User: The target is a Nonlabens protein with an FMN-binding domain of the pyridoxamine 5'-phosphate oxidase Alr4036 family: MLDDYFQDLKHELRGAMSKRNHPFKYAYLSTVDENLQPRARTIVIREVSEAMNFTIFTDSRTTKVHQLQQNPKASLLFYHNKGLRQIRVDGILEPITDPQEVKRLFQKVSSKSIKDYTTQLPPGSPIKNPDHVEYVERSENHFLPLQLTPASIELLQLKRPNHLRALYTFDNNQWQGQWLVP

The starting design is a 92-residue minibinder: MTEIERLEDELEDVALDYLDMQGDPSPEDLQAHQQLFDILFGDADDEEFAGIDELAELYKQSPFAARQQEILEKLKGEDFSPEQQELLRLVV

Backbone model:
């Protein structure tokens, strides 16, 4: 049934956050730049709420943050190669601004990685030597958590005898499922 | 919680934080990290074990290696199989 598959994908996505090296910790994030050019990169999912909101961490200086400021529409694409399933989440990706929530989320950053948010130059800046990244001793912090609020979730499950494709849309505070041709 | 489990969590946390911050690993860099993790803590198959020399070279050139070096040094002191210890020797 459509609802059983939705509960299964929800439980797998949420459960992946507490598992080591689960494929659904990683997603391909698609954004749109100011010229309407699609851009994509790998990101990490840090939390999946009961309401199916997705939290990612980023540096406020990155090009993806600039793109999202211009157009907050985004997609997450998850792929589980061993389970032969794909999940696509379409929605709106926006900063989390509540200071208490930002503080709580920053506590998830490991102590060995806190300084990465304090590099003198933004991520992706050209350098002559990978060993020569400069770090600022001051407490400037560029940590920026983002939350994707989904409008739709699409499941593709490859299996025998029939592959499954389902589209779930959020409407009237409920998820509505529909079977699609695989 | 065992010392290996604690170091496993720390190794993953450093990698996840780096990915969040840097935002743009190559597919090859991510794959090398995932394979290393599978060999040390997961259910690696014989094919993955057969390629540890090549994996070690790919991993060492990745941005993960520098960030995870100290943790991998500590893992060398733990009770791993001969093949796992060889991978640790090659990457540390």
């Amino acid at each position: 049934m459509l609802d059983d598959y939705f509960q299964d994908l929800k439980h797998e996505l949420r459960g992946a956050m507490s598992k080591r090296n689960h494929p659904f910790k990683y997603a391909y994030l698609s954004t749109v730049d100011e010229n309407l050019q699609p851009r994509a990169r790998t990101i990490v999912i840090r939390e999946v709420s009961e309401a199916m909101n997705f939290t990612i961490f980023t540096d406020s200086r990155t090009t993806k943050v600039h793109q999202l400021q211009q157009n907050p529409k985004a997609s997450l694409l998850f792929y589980h190669n061993k389970g032969l399933r794909q999940i696509r989440v379409d929605g709106i990706l926006e900063p989390i601004t509540d200071p208490q929530e930002v503080k709580r989320l920053f506590q998830k950053v490991s102590s060995k990685s806190i300084k990465d948010y304090t590099t003198q130059l933004p991520p992706g800046s050209p350098i002559k030597n990978p060993d020569h990244v400069e770090y600022v001793e001051r407490s400037e912090n560029h940590f920026l958590p983002l939350q994707l609020t989904p409008a739709s979730i699409e499941l593709l499950q490859l299996k025998r005898p029939n592959h499954l494709r389902a589209l779930y849309t959020f409407d009237n505070n409920q998820w509505q499922g529909q079977w699609l041709v695989p | 919680m065992t010392e290996i489990e604690r170091l496993e969590d720390e190794l993953e946390d450093v990698a996840l934080d780096y990915l969040d911050m840097q935002g743009d690993p190559s597919p090859e860099d991510l794959q090398a990290h995932q394979q290393l993790f599978d060999i040390l803590f997961g259910d690696a198959d014989d094919e993955e074990f057969a390629g540890i020399d090549e994996l070690a070279e790919l991993y060492k050139q990745s941005p993960f290696a520098a960030r995870q070096q100290e943790i991998l040094e500590k893992l060398k002191g733990e009770d791993f199989s001969p093949e796992q210890q060889e991978l640790l020797r090659l990457v540390v």

Where do they meet?

Model: The binder's first helix runs from target R20 and K25, across Y26, V44 and R46, to S113, D116 and Y117. Its second helix meets target R20, N21 and Y26, and its fourth reaches target K112. All structures and binding outcomes here are computed predictions, not assay measurements. Each candidate is built on and compared with the baseline, the best design so far.

User: What does E12L/L16R do in helix 1?

Model: It underperforms in silico, so the start remains the baseline. Binder E12 forms a salt bridge with target K25 and a hydrogen bond to the N21 backbone, while binder L16 rests on target Y26 and V44. The candidate has no reliable pose. Removing a paired charge or putting a charge on a hydrophobic patch could each be responsible.

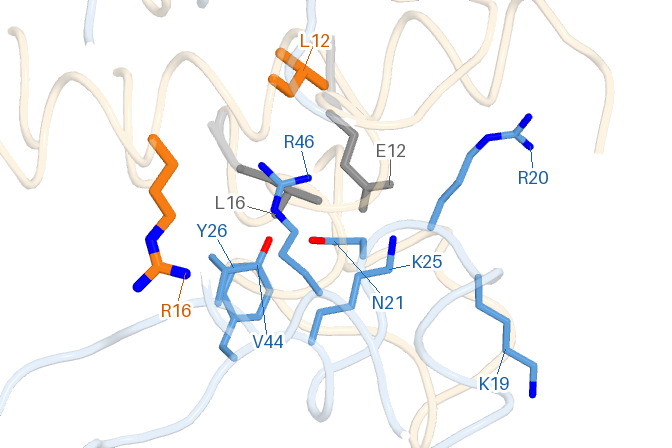
E12L/L16R overlaid on the earlier pose, with old side chains gray, new ones orange, and target residues including K25, Y26 and V44 blue. These views use one predicted model apiece and draw its polar contacts as dashes; only those that persist from model to model count as bonds in the text.

User: And D17N/D24G, in helix 1 and the following loop?

Model: Predicted binding is weaker, and the pair is dropped. Binder D17 pairs with target R46 and hydrogen-bonds to S110 and S113, whereas binder D24 only grazes target R41. Losing D17's charge is a plausible cause, but the candidate's placement is uncertain, and glycine might also loosen the loop.

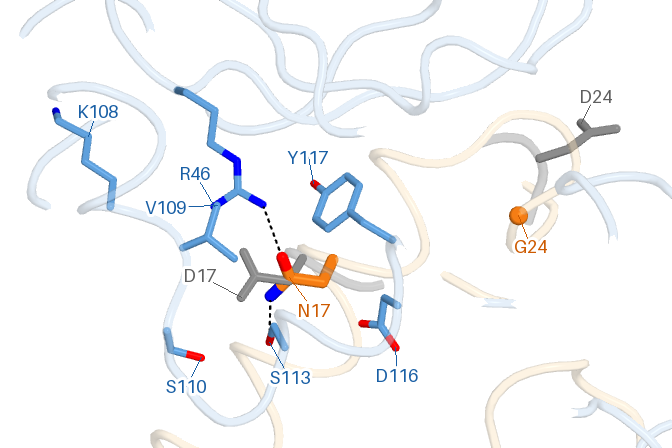
D17N/D24G, shown with target R46, S110 and S113.

User: How does Q34M fare in helix 2?

Model: It outperforms the start in silico and becomes the baseline. The glutamine hardly reaches target N21 and Y26. Methionine lies against target P23 and Y26 and adds a backbone hydrogen bond to N21. Its flexible, nonpolar side chain probably suits those rings better than an amide does.

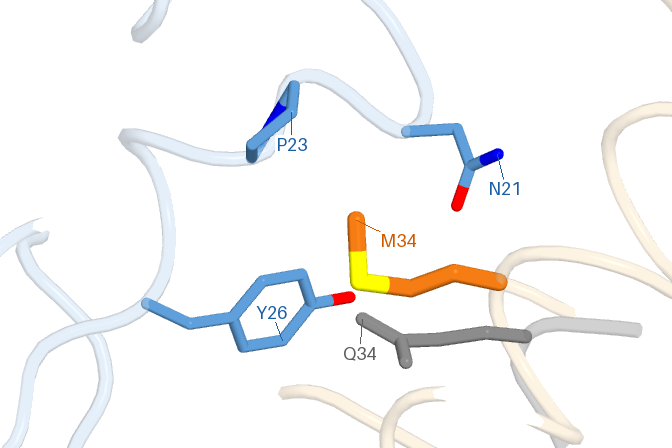
Q34M beside target N21, P23 and Y26.

User: What about E10L/E12D in helix 1?

Model: The modelled interaction gets much weaker, so neither replacement stays. Leucine cannot make binder E10's salt bridge to target K112, and aspartate may be too short to reproduce binder E12's contacts with target R20, N21 and K25. No dependable pose emerges to show which matters.

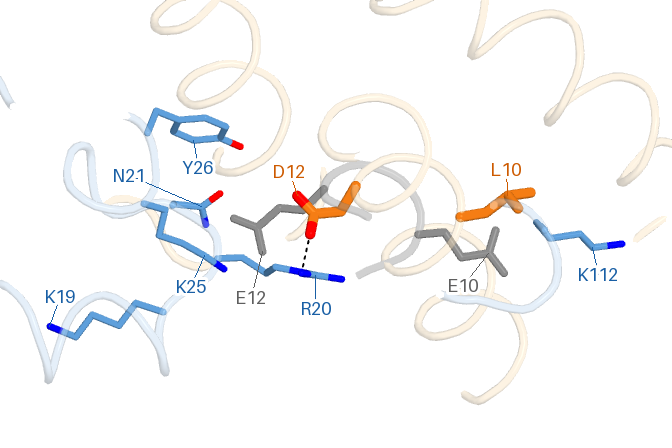
E10L/E12D with target R20, N21, K25 and K112.

User: What happens with L16E alone?

Model: This candidate underperforms in silico, and leucine stays. Glutamate forms salt bridges with target K25 and R46 and still touches V44, but gives up Y26. The new charge pairs apparently do not repay the loss of nonpolar cover on that ring.

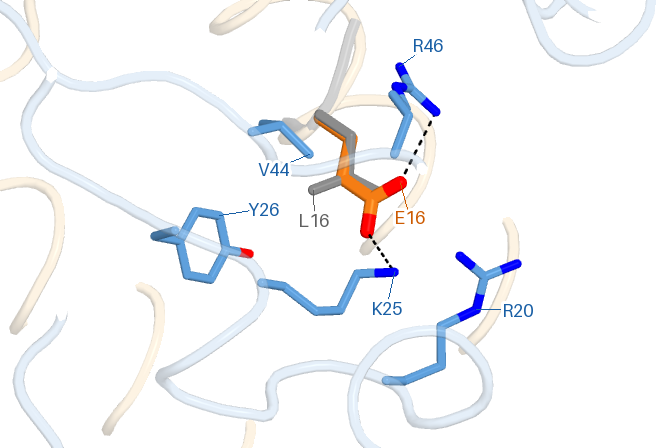
L16E among target K25, Y26, V44 and R46.

User: And D9E/F37Q, across helices 1 and 2?

Model: Predicted binding weakens, leaving the baseline unchanged. Binder D9's salt bridge to target R20 disappears, although glutamate has the same charge. Binder F37 lies against target R20 and N21, while glutamine keeps only N21. Both replacements withdraw from R20, which may explain the result, though their effects cannot be separated.

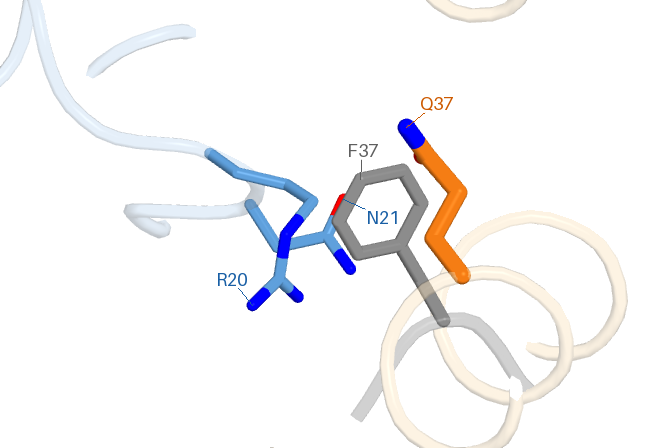
F37Q next to target R20 and N21.

User: How about M21E/L30F, in the same helices?

Model: It underperforms by a wide margin in silico and is set aside. Binder M21 sits against target D59, D116 and Y117, and binder L30 against target Y26. The candidate cannot be placed with confidence. Glutamate could be repelled by the aspartates, and phenylalanine could be too bulky beside Y26.

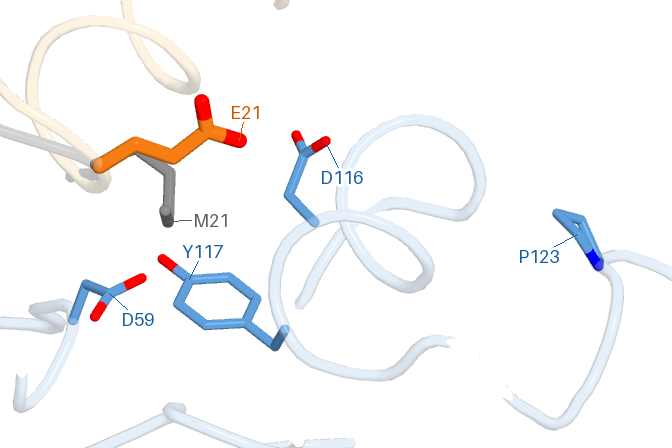
M21E with target D59, D116, Y117 and P123.

User: What does D20E do in helix 1?

Model: The modelled interaction gets weaker, so aspartate is retained. Glutamate preserves the salt bridge to target R46 and the contact with F57, and adds packing against V44 and R46. These contacts do not explain the decline.

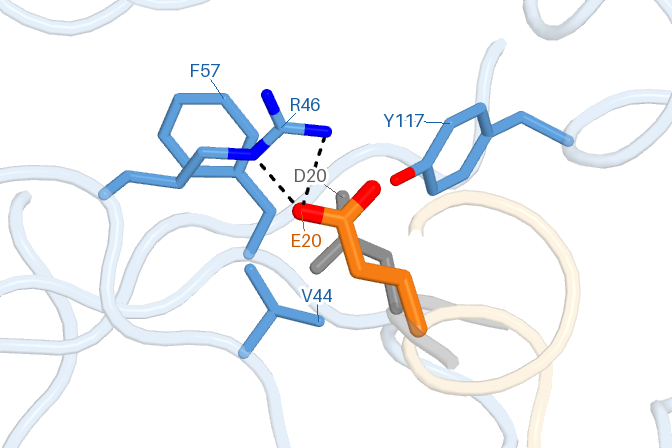
D20E near target V44, R46 and F57.

User: What comes of M21Y/L30K?

Model: Predicted binding is far weaker, and the baseline holds. No trustworthy pose is available. A rigid tyrosine may not fit where methionine meets target D59, D116 and Y117, while lysine brings a charge to leucine's nonpolar contact with target Y26. Either could account for the loss.

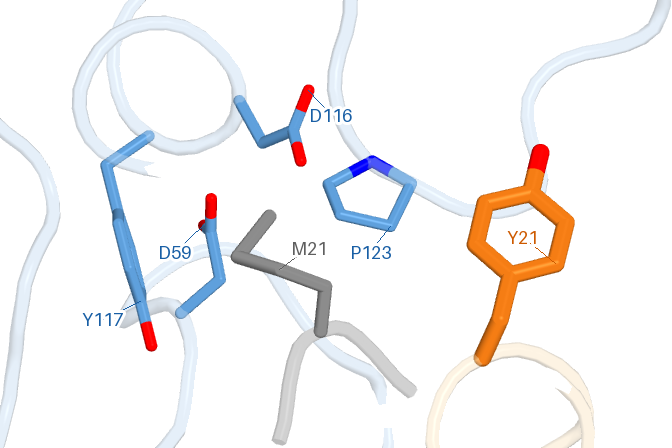
M21Y overlaid on the earlier pose, with target D59, D116 and Y117.

User: And L19V/M21A, toward the end of helix 1?

Model: The modelled interaction gets stronger, and both join Q34M in the baseline. Binder V19 keeps leucine's contacts with target T42 and V44 and trades Y26 for I43. Binder A21 still touches target D116 and Y117 but leaves D59. Elsewhere, binder E12 pairs with target K25, binder Q22 reaches target D116, and binder D24 hydrogen-bonds to the target T42 backbone. Smaller side chains may let the helix settle better, though neither replacement can be credited alone.

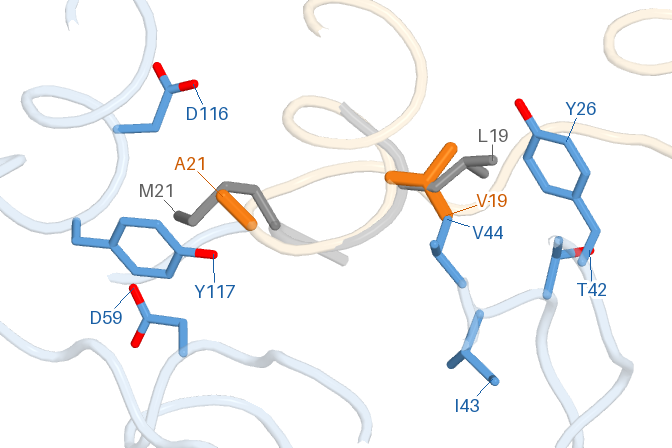
L19V/M21A with target T42, I43, V44, D116 and Y117.

User: How does L16S compare?

Model: It underperforms heavily in silico and is not kept. Serine touches target V44 but loses Y26, and binder D24's hydrogen bond to target T42 also goes. As with glutamate, a polar residue here gives up the ring, suggesting that position 16 needs a hydrophobic side chain spanning Y26 and V44.

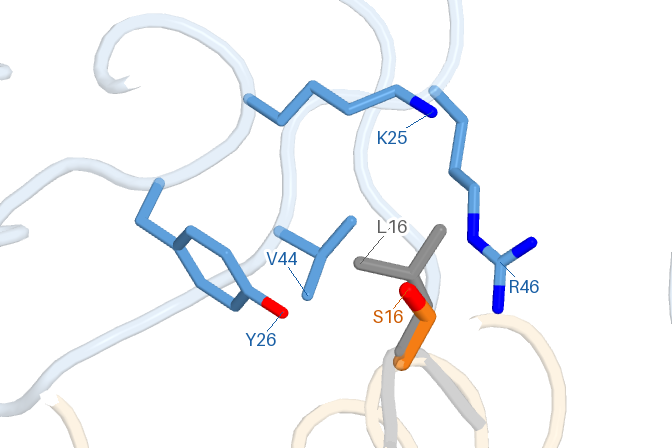
L16S beside target Y26 and V44.

User: What about A15F/P25I, in helix 1 and the loop after it?

Model: Predicted binding is stronger, making this candidate the baseline. Binder A15 only brushes target Y26, whereas phenylalanine packs against it. Binder I25 stays on target T42 without proline's backbone hydrogen bond, and binder V19 loses target T42 and I43. Added aromatic contact may outweigh such losses, but the loop replacement could contribute too.

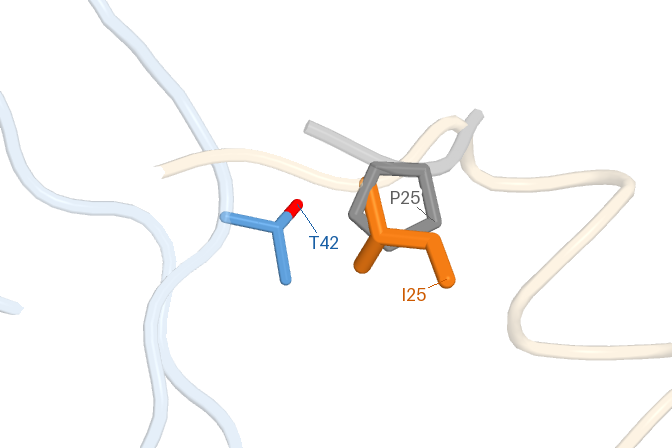
P25I next to target T42.

User: What is the effect of E12D/A21G?

Model: The modelled interaction becomes much weaker, so the baseline stands. Aspartate pairs with target K25 but lacks binder E12's salt bridge to target R20 and hydrogen bond to the N21 backbone. Glycine loses alanine's packing on target D116, scarcely meets Y117, and may destabilize the helix. Both candidates containing E12D fare poorly, though neither isolates it.

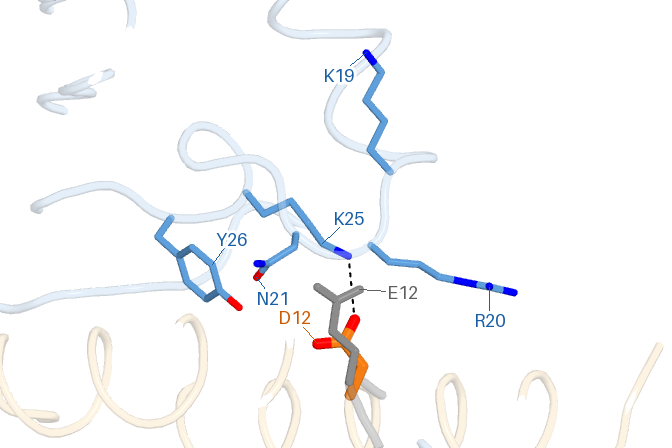
E12D with target R20, N21 and K25.

User: And E12W/L30Y?

Model: In silico it underperforms badly, and it is discarded. There is no convincing pose to inspect. Tryptophan cannot reproduce binder E12's charge pairing with target R20, and tyrosine adds bulk where binder L30 meets target Y26. This pair alone cannot tell those effects apart.

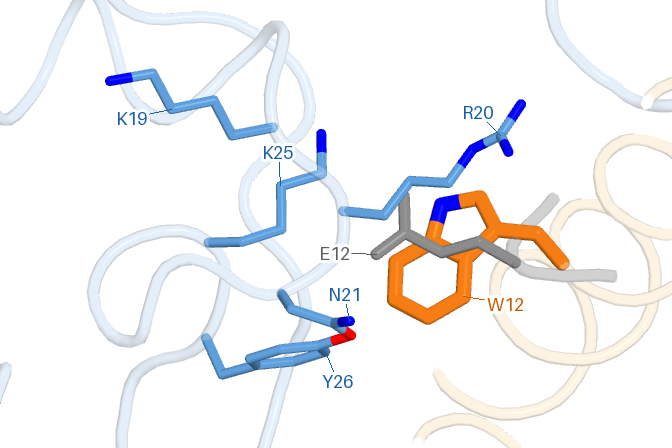
E12W near target R20, N21 and K25.

User: What does L30Y do by itself?

Model: Predicted binding is much weaker, so L30 remains. Tyrosine still contacts target Y26, but binder E12 and D13 lose their salt bridges to target R20, and binder M34 loses its backbone hydrogen bond to target N21. Binder E5 and E8 now touch R20. The larger ring seems to shift the binder, and could be enough to explain the preceding candidate as well.

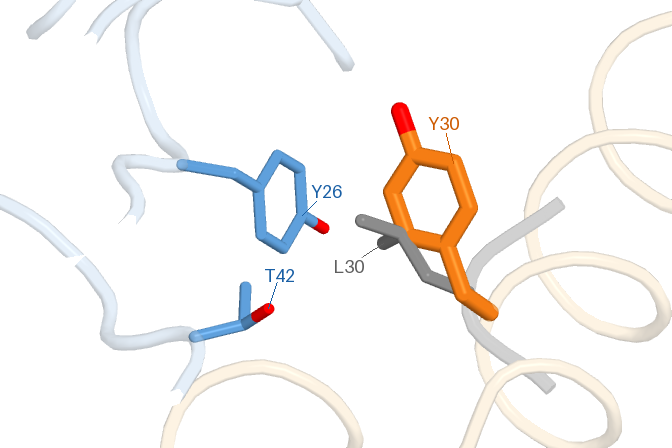
L30Y beside target Y26 and T42.

User: How about L30Y/E70N, which adds a replacement in helix 4?

Model: The modelled interaction is far weaker than the baseline's, and neither is carried forward. Binder E70 only skims target K112, and asparagine makes no lasting contact. Tyrosine touches target Y26 and T42, while binder E12 and D13 again lose their salt bridges to target R20. The resemblance to L30Y alone points to tyrosine as the main cause.

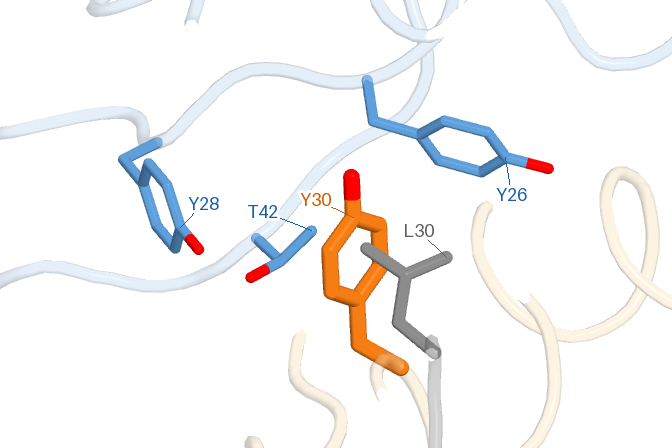
L30Y with target Y26, Y28 and T42.

User: Which design ranks best overall?

Model: The one carrying A15F/L19V/M21A/P25I/Q34M, which has a confidently modelled interface and far stronger predicted binding than the start: MTEIERLEDELEDVFLDYVDAQGDISPEDLQAHMQLFDILFGDADDEEFAGIDELAELYKQSPFAARQQEILEKLKGEDFSPEQQELLRLVV

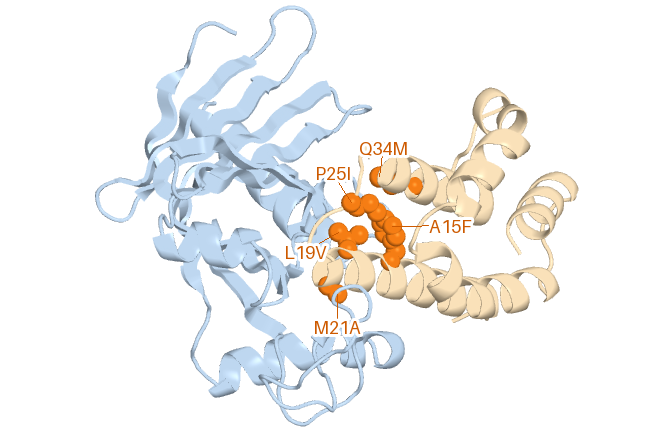
The whole final complex, with the target pale blue, the binder pale orange, and side chains that differ from the start as orange spheres.

User: What does this target want from a binder?

Model: The predictions favor a fitted hydrophobic patch over target P23, Y26 and V44, supplied by binder F15, L16, V19, L30 and M34. Single replacements give the clearest evidence, preferring leucine to serine or glutamate at 16, leucine to tyrosine at 30, and methionine to glutamine at 34.

Around that patch, they favor acidic side chains of suitable length. Binder D9, E12 and D13 pair with target R20, which binder F37 also covers, and binder D17 and D20 pair with target R46. Alanine at binder 21, facing target D116 and Y117, and isoleucine at binder 25, on target T42, also feature, although their support, like that for F15 and V19, comes from paired replacements.

The predictions argue against polar residues at binder 16, a bulky ring at 30 and a longer acid at 20, and less directly against replacing E12 or putting glutamate, tyrosine or glycine at 21. An added salt bridge does not ensure stronger predicted binding when it costs packing on target Y26.